# Substitutions in an antibody Fv directed at a phage tail assembly protein

The starting design was an antibody Fv modelled against a short stretch of strands and loops on a phage tail assembly protein from Enterobacteriaceae.

Starting design: VH: EVQLQQSGPELVKPGASVKMSCKASGYLSPDAPYHWVKQKPGQGLEWIGFIFPEKDIIKYNEKFKGKATLTSDKSSSTAYMELSSLTSKDSAVYYCARRNRFRIEDIYWGQGTTLTVSS VL: DVLMTQTPLSLPVSLGDQASISCRSSQSLSSEEALSKFEWYLQKPGQSPKLLIYKVSNLASGVPDRFSGSGSGTDFTLKISRVEAEDLGVYYCFQSALDPLTFGGGTKLEIK

Target: MNKENVVTLDKPVVRGEQIIDQVTLMKPTAGTLRGVSLAAVANAEVDALIKVLPRMTAPMLTEQELAALELPDLVALAGKVVGFLSPSSAQ

Predicted starting complex, target first:
């Protein structure tokens, strides 16, 4: 498992009897961001993150579940999303 | 060989509170949840809520918010349910159940605790 | 809430009969994840509930193969090909995919 793309949630998402405490972020493509401003994603705007994250989380988190996250968990996810947008000399 | 032993029958007066227990023996899984279920005499099963004891994640059926309070003690492998402001509508058998967090078919039930609320 | 409506409420049978019990959910359980959380329980008189079928159609350990489960979406069925005395009791469907977790109202299987 690639630990660089895994976020452990401080407050797990509860879905019926299932709890989701780890989420893997999948590397986005331009198609992943379709209909969402690239600048808004790059600036970690909350509305943009809520629209994009369902398309790139495993297990998939819904917009409603993302909107209910505590801020530290959203920031951890945002950090991974923004990290995928950075040019990399090592990548 | 996983077993759940629930506390004994309770006879209480309206307006009182009661706290019943569910002691687990045998290992099931990391953070295996406890469920609580109500069954009135001659009636069906009704889910009250669950508790994941290690992460302390608690979810209630909205119908039982304010009525039931779930807690657990990891060191003794015991879950508790407190019912408050008791009325005759609370008279029932209360079951606990514990499920393997990762194998849904791996579920065990206690023998039930009979609560009688008499005026 | 997801309402789980069972029919019939009472099912009188003779030993050896085929029995069929229906459970209808008020919300669709269409994804593989949601279907994995649909179950059937049997409660015999004076006993705790016991898991019979999980993930719609999988028999729990020790459950004889005369039991079968099927369904998707909103409609689920439990069948017993030849009823035996040990099968008598109240059957409940259950879902744990959506909050709150809900049981069906129960179907009592009893001798005519």
């Amino acid at each position: 498992m690639n630990k660089e793309n895994v976020v452990t949630l401080d407050k797990p998402v509860v879905r019926g009897e299932q709890i989701i405490d780890q989420v893997t972020l999948m590397k986005p493509t331009a198609g992943t961001l379709r209909g969402v401003s690239l600048a808004a994603v790059a600036n970690a705007e909350v509305d943009a993150l809520i629209k994009v994250l369902p398309r790139m989380t495993a297990p998939m988190l819904t917009e409603q579940e993302l909107a209910a996250l505590e801020l530290p968990d959203l920031v951890a996810l945002a950090g991974k999303v923004v990290g995928f947008l950075s040019p990399s000399s090592a990548q | 060989e996983v077993q759940l032993q629930q506390s004994g029958p309770e006879l209480v007066k309206p307006g009182a509170s009661v706290k019943m227990s569910c002691k687990a023996s045998g290992y099931l899984s990391p953070d295996a949840p406890y469920h609580w279920v109500k069954q009135k005499p001659g009636q069906g099963l009704e889910w009250i809520g669950f508790i994941f004891p290690e992460k302390d994640i608690i979810k209630y059926n909205e119908k039982f918010k304010g009525k039931a309070t779930l807690t657990s003690d990891k060191s003794s492998s015991t879950a508790y349910m407190e019912l408050s402001s008791l009325t005759s509508k609370d008279s029932a058998v209360y079951y606990c159940a514990r499920r393997n967090r990762f194998r849904i078919e791996d579920i065990y039930w206690g023998q039930g605790t009979t609560l009688t609320v008499s005026s | 809430d997801v309402l789980m409506t069972q029919t019939p409420l009472s099912l009188p049978v003779s030993l050896g009969d085929q029995a069929s019990i229906s459970c209808r959910s008020s919300q669709s359980l269409s994804s593989e994840e949601a279907l994995s959380k649909f179950e059937w329980y049997l409660q015999k008189p004076g006993q705790s509930p016991k898991l019979l079928i999980y993930k719609v159609s999988n028999l729990a350990s020790g459950v004889p193969d005369r039991f079968s489960g099927s369904g998707s979406g909103t409609d689920f069925t439990l069948k017993i090909s030849r009823v035996e005395a040990e099968d008598l009791g109240v059957y409940y469907c259950f879902q744990s995919a959506l909050d709150p977790l809900t049981f069906g109202g129960g179907t009592k299987l009893e001798i005519k």

Binder residues are prefixed VH or VL and numbered sequentially along each chain; unprefixed residues belong to the target. All structures and outcomes were computational predictions, not laboratory measurements.

The interface centred on E17, which formed a salt bridge with VH R99 and hydrogen bonds with VH H35 and the VL S96 backbone. CDR-H2 covered the hydrophobic P12, V14 and I19. On the flanks, VH K55 and VH R101 paired with D21, and VL E33 with R15.

## 1. VL K37R

VL K37, in CDR-L1, only grazed Q18. Once arginine replaced it, predicted affinity was higher. VL R37 formed a salt bridge with E17, probably because its longer side chain and broad guanidinium group reached a carboxylate that lysine missed. This variant became the working design.

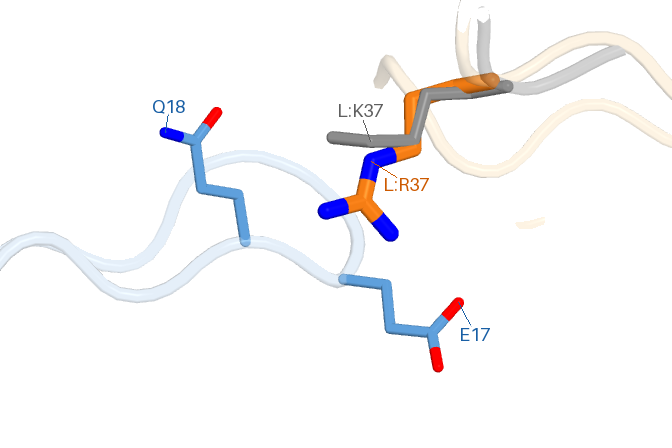
VL K37R near E17 and Q18, with the old side chain gray, the new one orange and target residues blue. In every panel, a dashed line is a polar contact in that particular model; a bond that most other predictions lack is treated as absent in the text.

## 2. VL S96I + VL A97K

In CDR-L3, VL S96 hydrogen-bonded to E17 through both backbone and side chain, while VL A97 brushed R15 and G16. Predicted binding went down sharply with this pair. VL I96 packed against E17 and VL K97 made a backbone bond to G16, but the serine's side-chain bond and the VL R37 salt bridge disappeared. Added bulk may have disturbed the arrangement around E17.

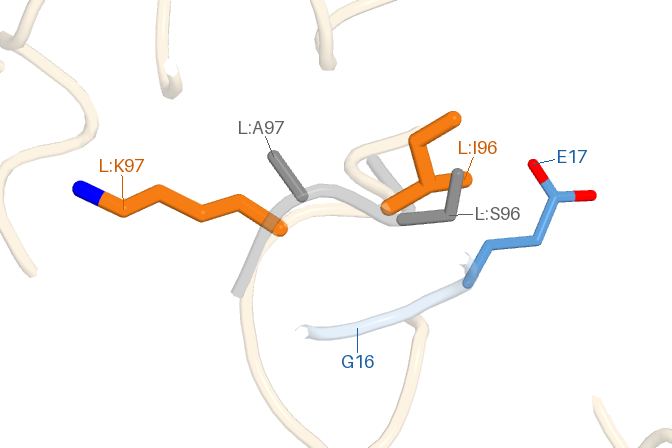
VL S96I + VL A97K near G16 and E17.

## 3. VL R37H + VL S96K

Both original residues engaged E17, VL R37 by charge and VL S96 by hydrogen bonds. The model indicated that the substitutions weakened the interface. VL H37 merely skimmed Q18, VL K96 took over the bridge to E17, and VL E33 lost its bridge to R15. Relocating the positive charge apparently did not compensate for the losses.

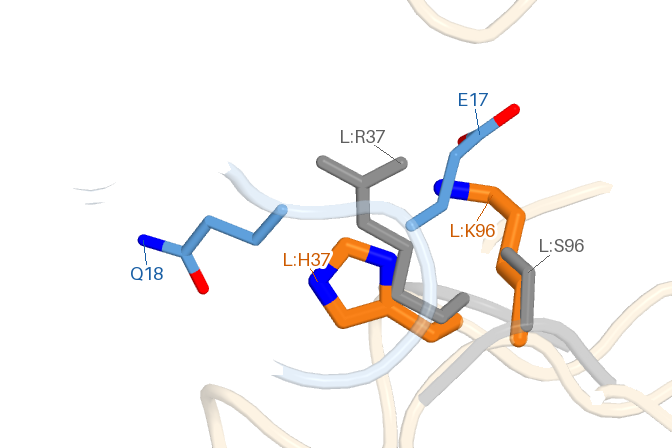
VL R37H + VL S96K near E17 and Q18.

## 4. VH P33I + VH F52Y

VH P33, in CDR-H1, scarcely reached E17, and VH F52, in CDR-H2, rested on I19. Against the working design, the predicted advantage went to the variant. VH I33 packed against E17 and I19, while VH Y52 stayed on I19. Elsewhere, VH K59 gained contacts with V14 and the G16 backbone, and VL R37 with Q18. Fuller packing plausibly helped, although this variant did not separate the two substitutions. Both were carried forward.

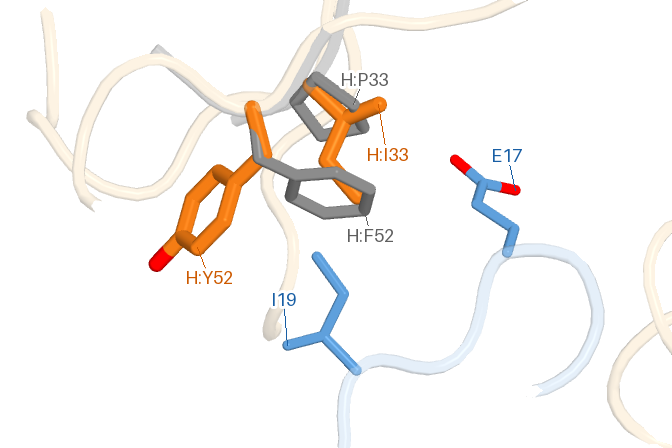
VH P33I + VH F52Y near E17 and I19.

## 5. VH I57V + VL S96A

VH I57, in CDR-H2, lay against P12, V14 and I19, and the VL S96 hydroxyl bonded to E17. With both side chains shortened, the binder was predicted to hold the target about as firmly. VH V57 kept P12 and V14, and VL A96 packed against E17 with its backbone bond preserved, which seemingly sufficed. Neither substitution was retained.

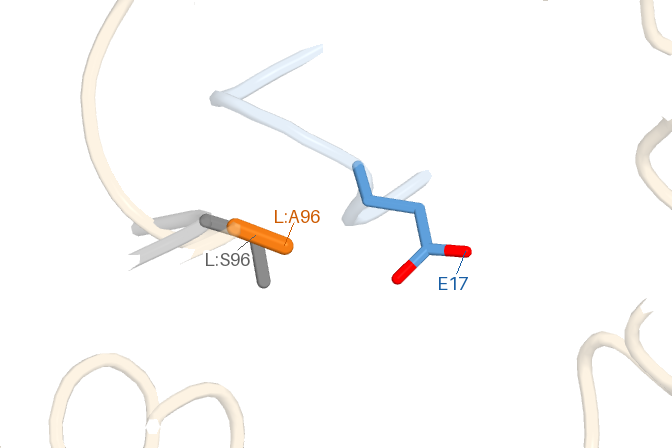
VL S96A near E17.

## 6. VL S96A

This variant removed only the VL S96 hydroxyl that bonded to E17. Once alanine was in the sequence, expected affinity was essentially unchanged. The backbone bond persisted and the methyl group touched E17, suggesting that the hydroxyl was dispensable. The working design kept serine.

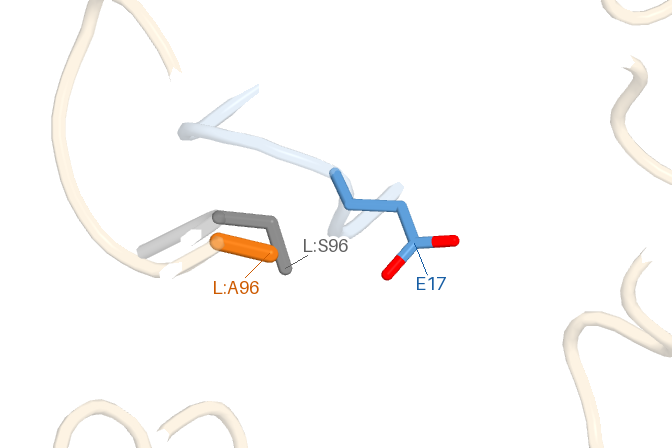
VL S96A beside E17.

## 7. VH F50P + VL R37S

VH F50, in CDR-H2, packed against E17, while VL R37 bridged to E17 and touched Q18. Computed binding fell steeply on replacing them. Neither new residue kept a stable target contact, and VH K59 lost V14 and G16. Stripping both packing and charge from E17 was the likely cause, and proline may also have strained the backbone.

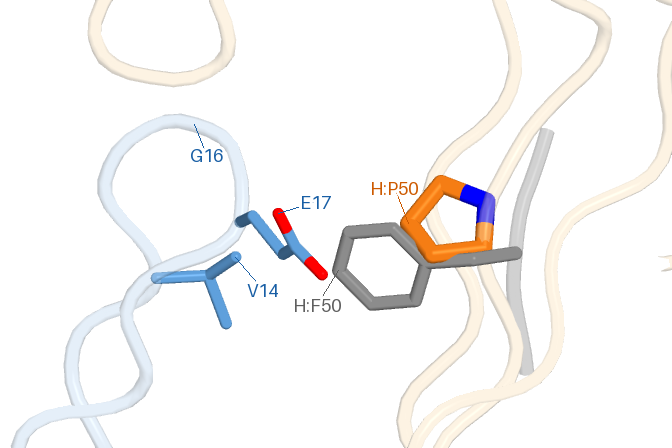
VH F50P near V14, G16 and E17.

## 8. VH F50L + VH I57F

VH F50 lay against E17, and VH I57 spanned P12, V14 and I19. According to the model, this pair weakened the interface. VH L50 still met E17, but VH F57 reached only V14, and VH K55 lost its bridge to D21. Both positions remained hydrophobic, so shape probably mattered.

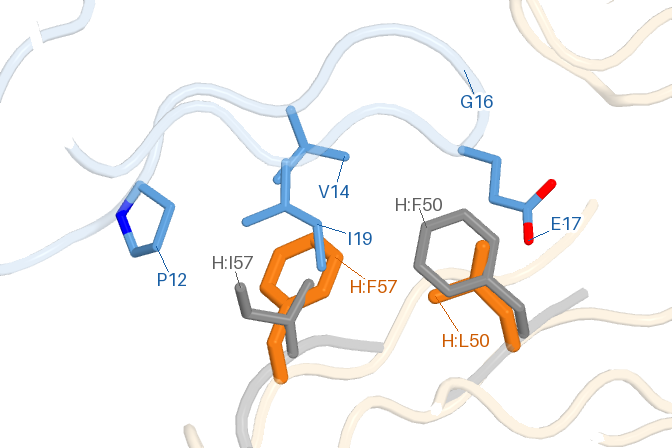
VH F50L + VH I57F near P12, V14, G16, E17 and I19.

## 9. VH Y34W + VH Y52F

VH Y34, in CDR-H1, had no consistent target contact, and VH Y52 rested on I19. In predicted binding, the variant tied with the working design, which was kept. VH W34 likewise made no lasting contact, and VH F52 stayed on I19. The VH Y52 hydroxyl thus seemed unimportant, hinting that VH P33I mattered more in variant 4.

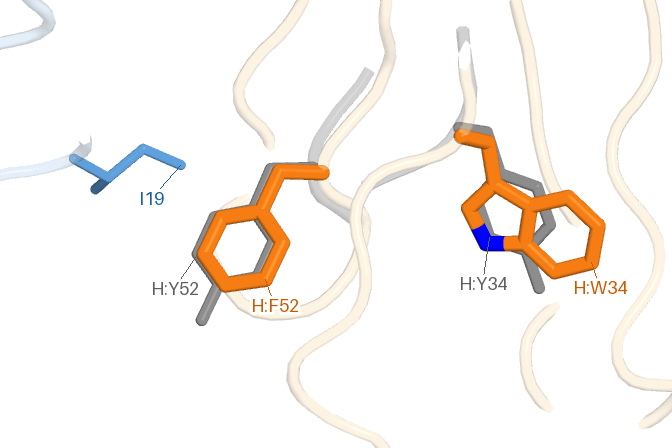
VH Y34W + VH Y52F, shown with I19.

## 10. VL L101V

VL L101, in CDR-L3, sat against G16. With valine there, the modelled binder held the target about as firmly. Valine still covered G16, so a shorter aliphatic side chain appeared adequate. It was not adopted.

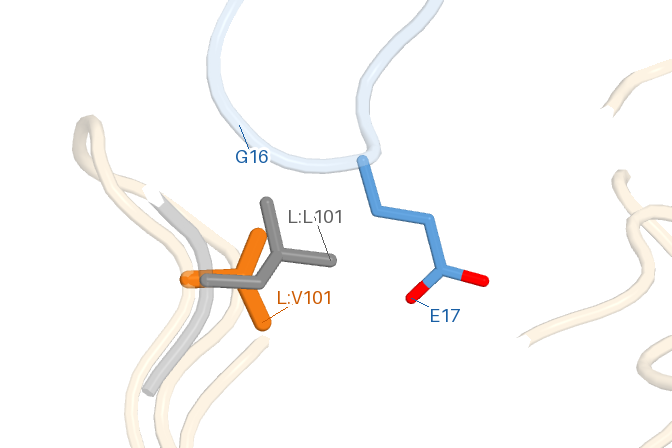
VL L101V near G16 and E17.

## 11. VH I33F + VH Y52F

VH I33 touched E17 and I19, and VH Y52 touched I19. Once both were phenylalanine, predicted affinity was about the same. The rings preserved those contacts, and a new bond from VH K59 to the V14 backbone may have offset losses at VH I57 and VL E33. The working design stood.

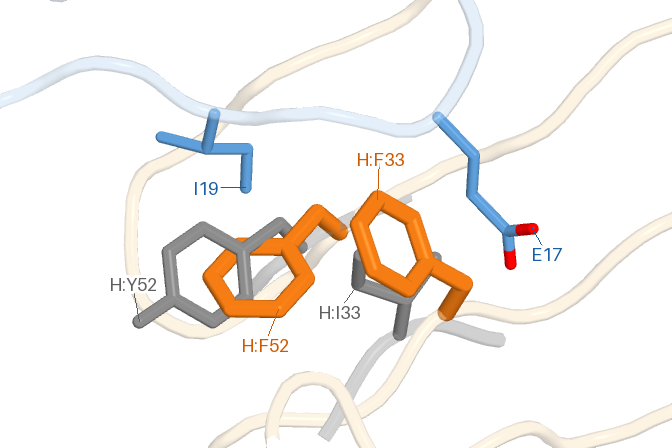
VH I33F + VH Y52F near E17 and I19.

## 12. VH R99M + VH R101V

In CDR-H3, VH R99 bridged to E17, while VH R101 bridged to D21 and contacted I19 by packing and a backbone bond. Predicted binding went down without these arginines. VH M99 retained only packing against E17, and VH V101 had no persistent contact. Lost charge pairing was a likely cause, though the variant could not show which position mattered.

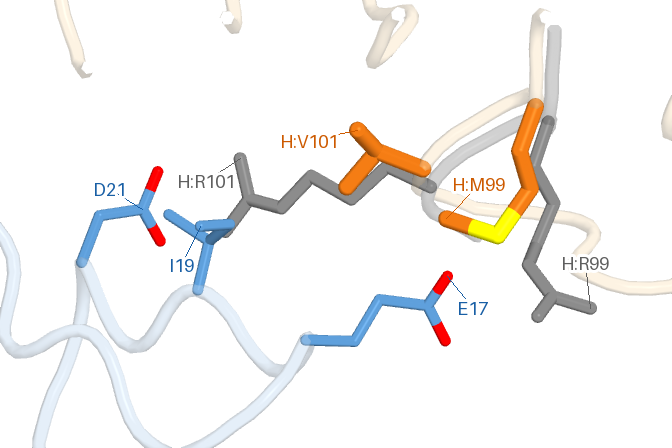
VH R99M + VH R101V near E17, I19 and D21.

## 13. VH K55R

VH K55, in CDR-H2, formed a salt bridge with D21. In the model, arginine left interface strength intact. It kept the bridge and added packing against P12 and a bond to the D10 backbone. The contacts did not explain why no gain followed, and lysine was retained.

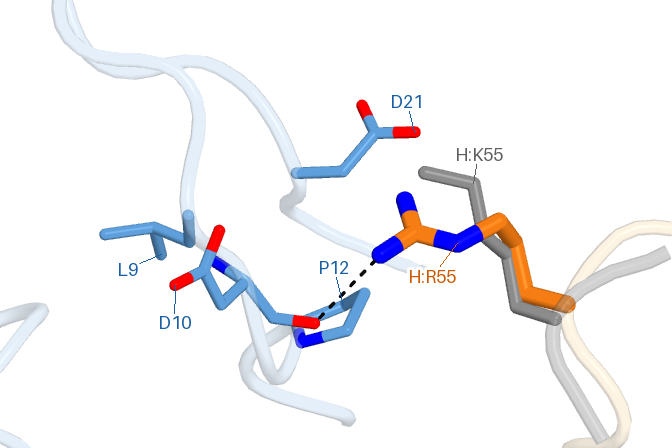
VH K55R near L9, D10, P12 and D21.

## 14. VL S96E + VL L98Y

VL S96 hydrogen-bonded to E17, and VL L98, also in CDR-L3, lightly touched G16. In this comparison, the predicted advantage lay with the working design. VL E96 kept the backbone bond but placed a negative charge beside E17, while VL Y98 remained marginal. The VH K55 bridge to D21 and the VL E33 contacts with Q18 were lost. Charge repulsion was a plausible cause, although it was not isolated.

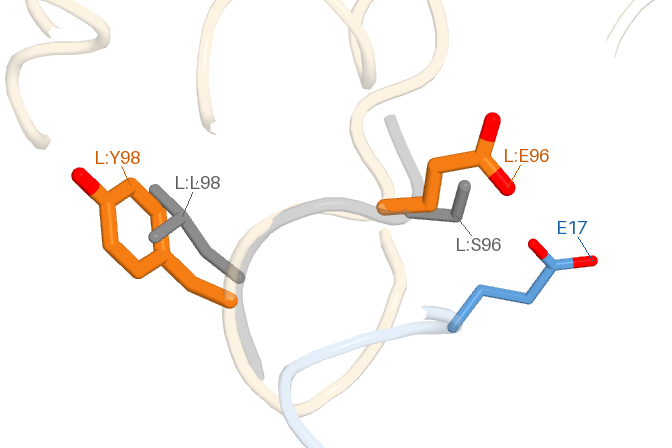
VL S96E + VL L98Y, shown with E17.

## 15. VL R37K + VL L101G

VL R37 engaged E17 and Q18, and VL L101 covered G16. With lysine and glycine in their places, the binder was predicted to hold the target far less firmly. The complex was too uncertain for contacts to be assigned. The reversion presumably gave up the gain of variant 1, and glycine offered no side chain to cover G16.

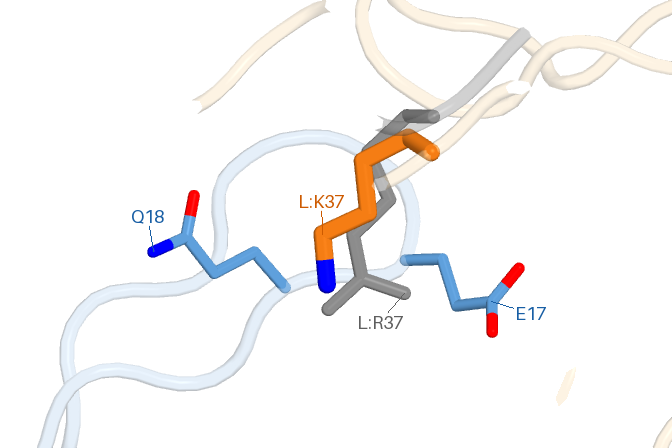
VL R37K, shown with E17 and Q18.

## 16. VH R99P

VH R99 packed against E17 and paired with its charge. Once proline was in place, expected affinity was lower. VH P99 hardly reached E17, and VH I33 also lost contact with it. Together with variant 12, this suggested that the salt bridge mattered, though proline may also have altered the loop.

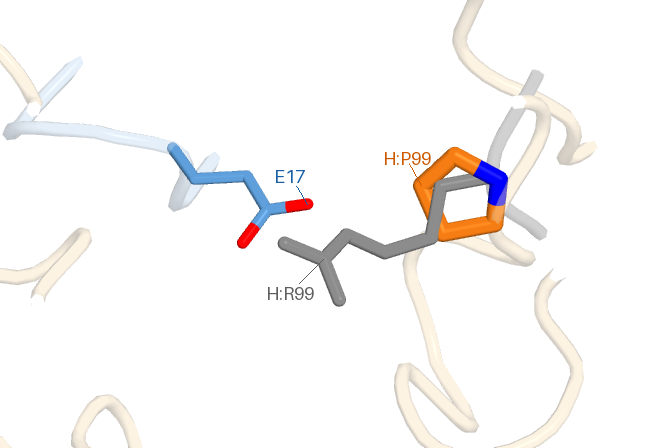
VH R99P near E17.

## 17. VH R101E

VH R101 contacted I19 and bridged to D21. Predicted binding stayed about level when its charge was reversed. VH E101 kept only the packing against I19, implying that this bridge contributed little and that the decline in variant 12 owed more to VH R99M. The substitution was not carried forward.

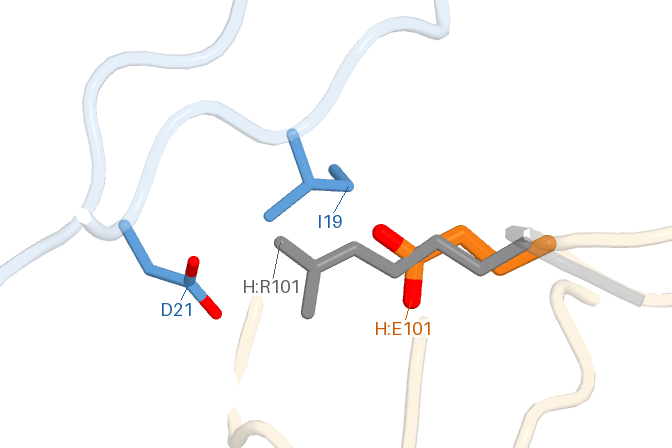
VH R101E near I19 and D21.

## Final design and interface preferences

The best design combined VL K37R + VH P33I + VH F52Y. It was predicted to bind far better than the start, with moderate confidence in the modelled interface.

Final design: VH: EVQLQQSGPELVKPGASVKMSCKASGYLSPDAIYHWVKQKPGQGLEWIGFIYPEKDIIKYNEKFKGKATLTSDKSSSTAYMELSSLTSKDSAVYYCARRNRFRIEDIYWGQGTTLTVSS VL: DVLMTQTPLSLPVSLGDQASISCRSSQSLSSEEALSRFEWYLQKPGQSPKLLIYKVSNLASGVPDRFSGSGSGTDFTLKISRVEAEDLGVYYCFQSALDPLTFGGGTKLEIK

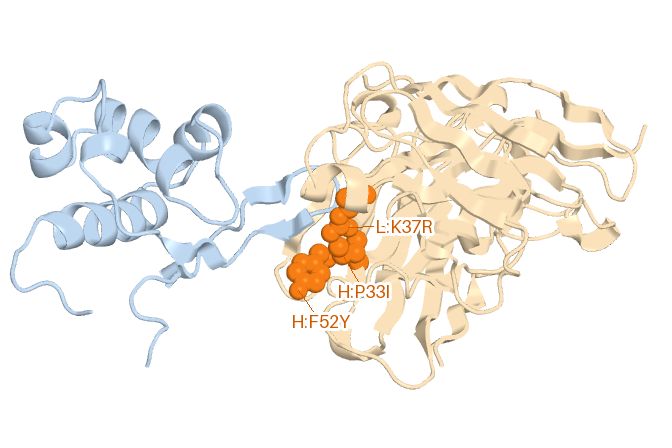
The final complex, with the target pale blue, the binder pale orange and side chains that differ from the start as orange spheres.

Above all, the predictions favored surrounding E17 with positive charge and close packing. Arginines at VL 37 and VH 99 supplied the salt bridges, VH F50 supplied packing, and VH H35, which was never varied, added a hydrogen bond. Around P12, V14 and I19, the best designs and those that tied with them used hydrophobic side chains: isoleucine or phenylalanine at VH 33, an aromatic ring at VH 52, and isoleucine or valine at VH 57. Serine or alanine suited VL 96, and leucine or valine at VL 101 covered G16. The D21 edge was more permissive, accepting arginine at VH 55 and even glutamate at VH 101.

The predictions disfavored removing either arginine from E17. Variants with a bulky or charged residue at VL 96, proline or leucine at VH 50, phenylalanine at VH 57 or glycine at VL 101 also fared worse, although each of these was tested only alongside another substitution.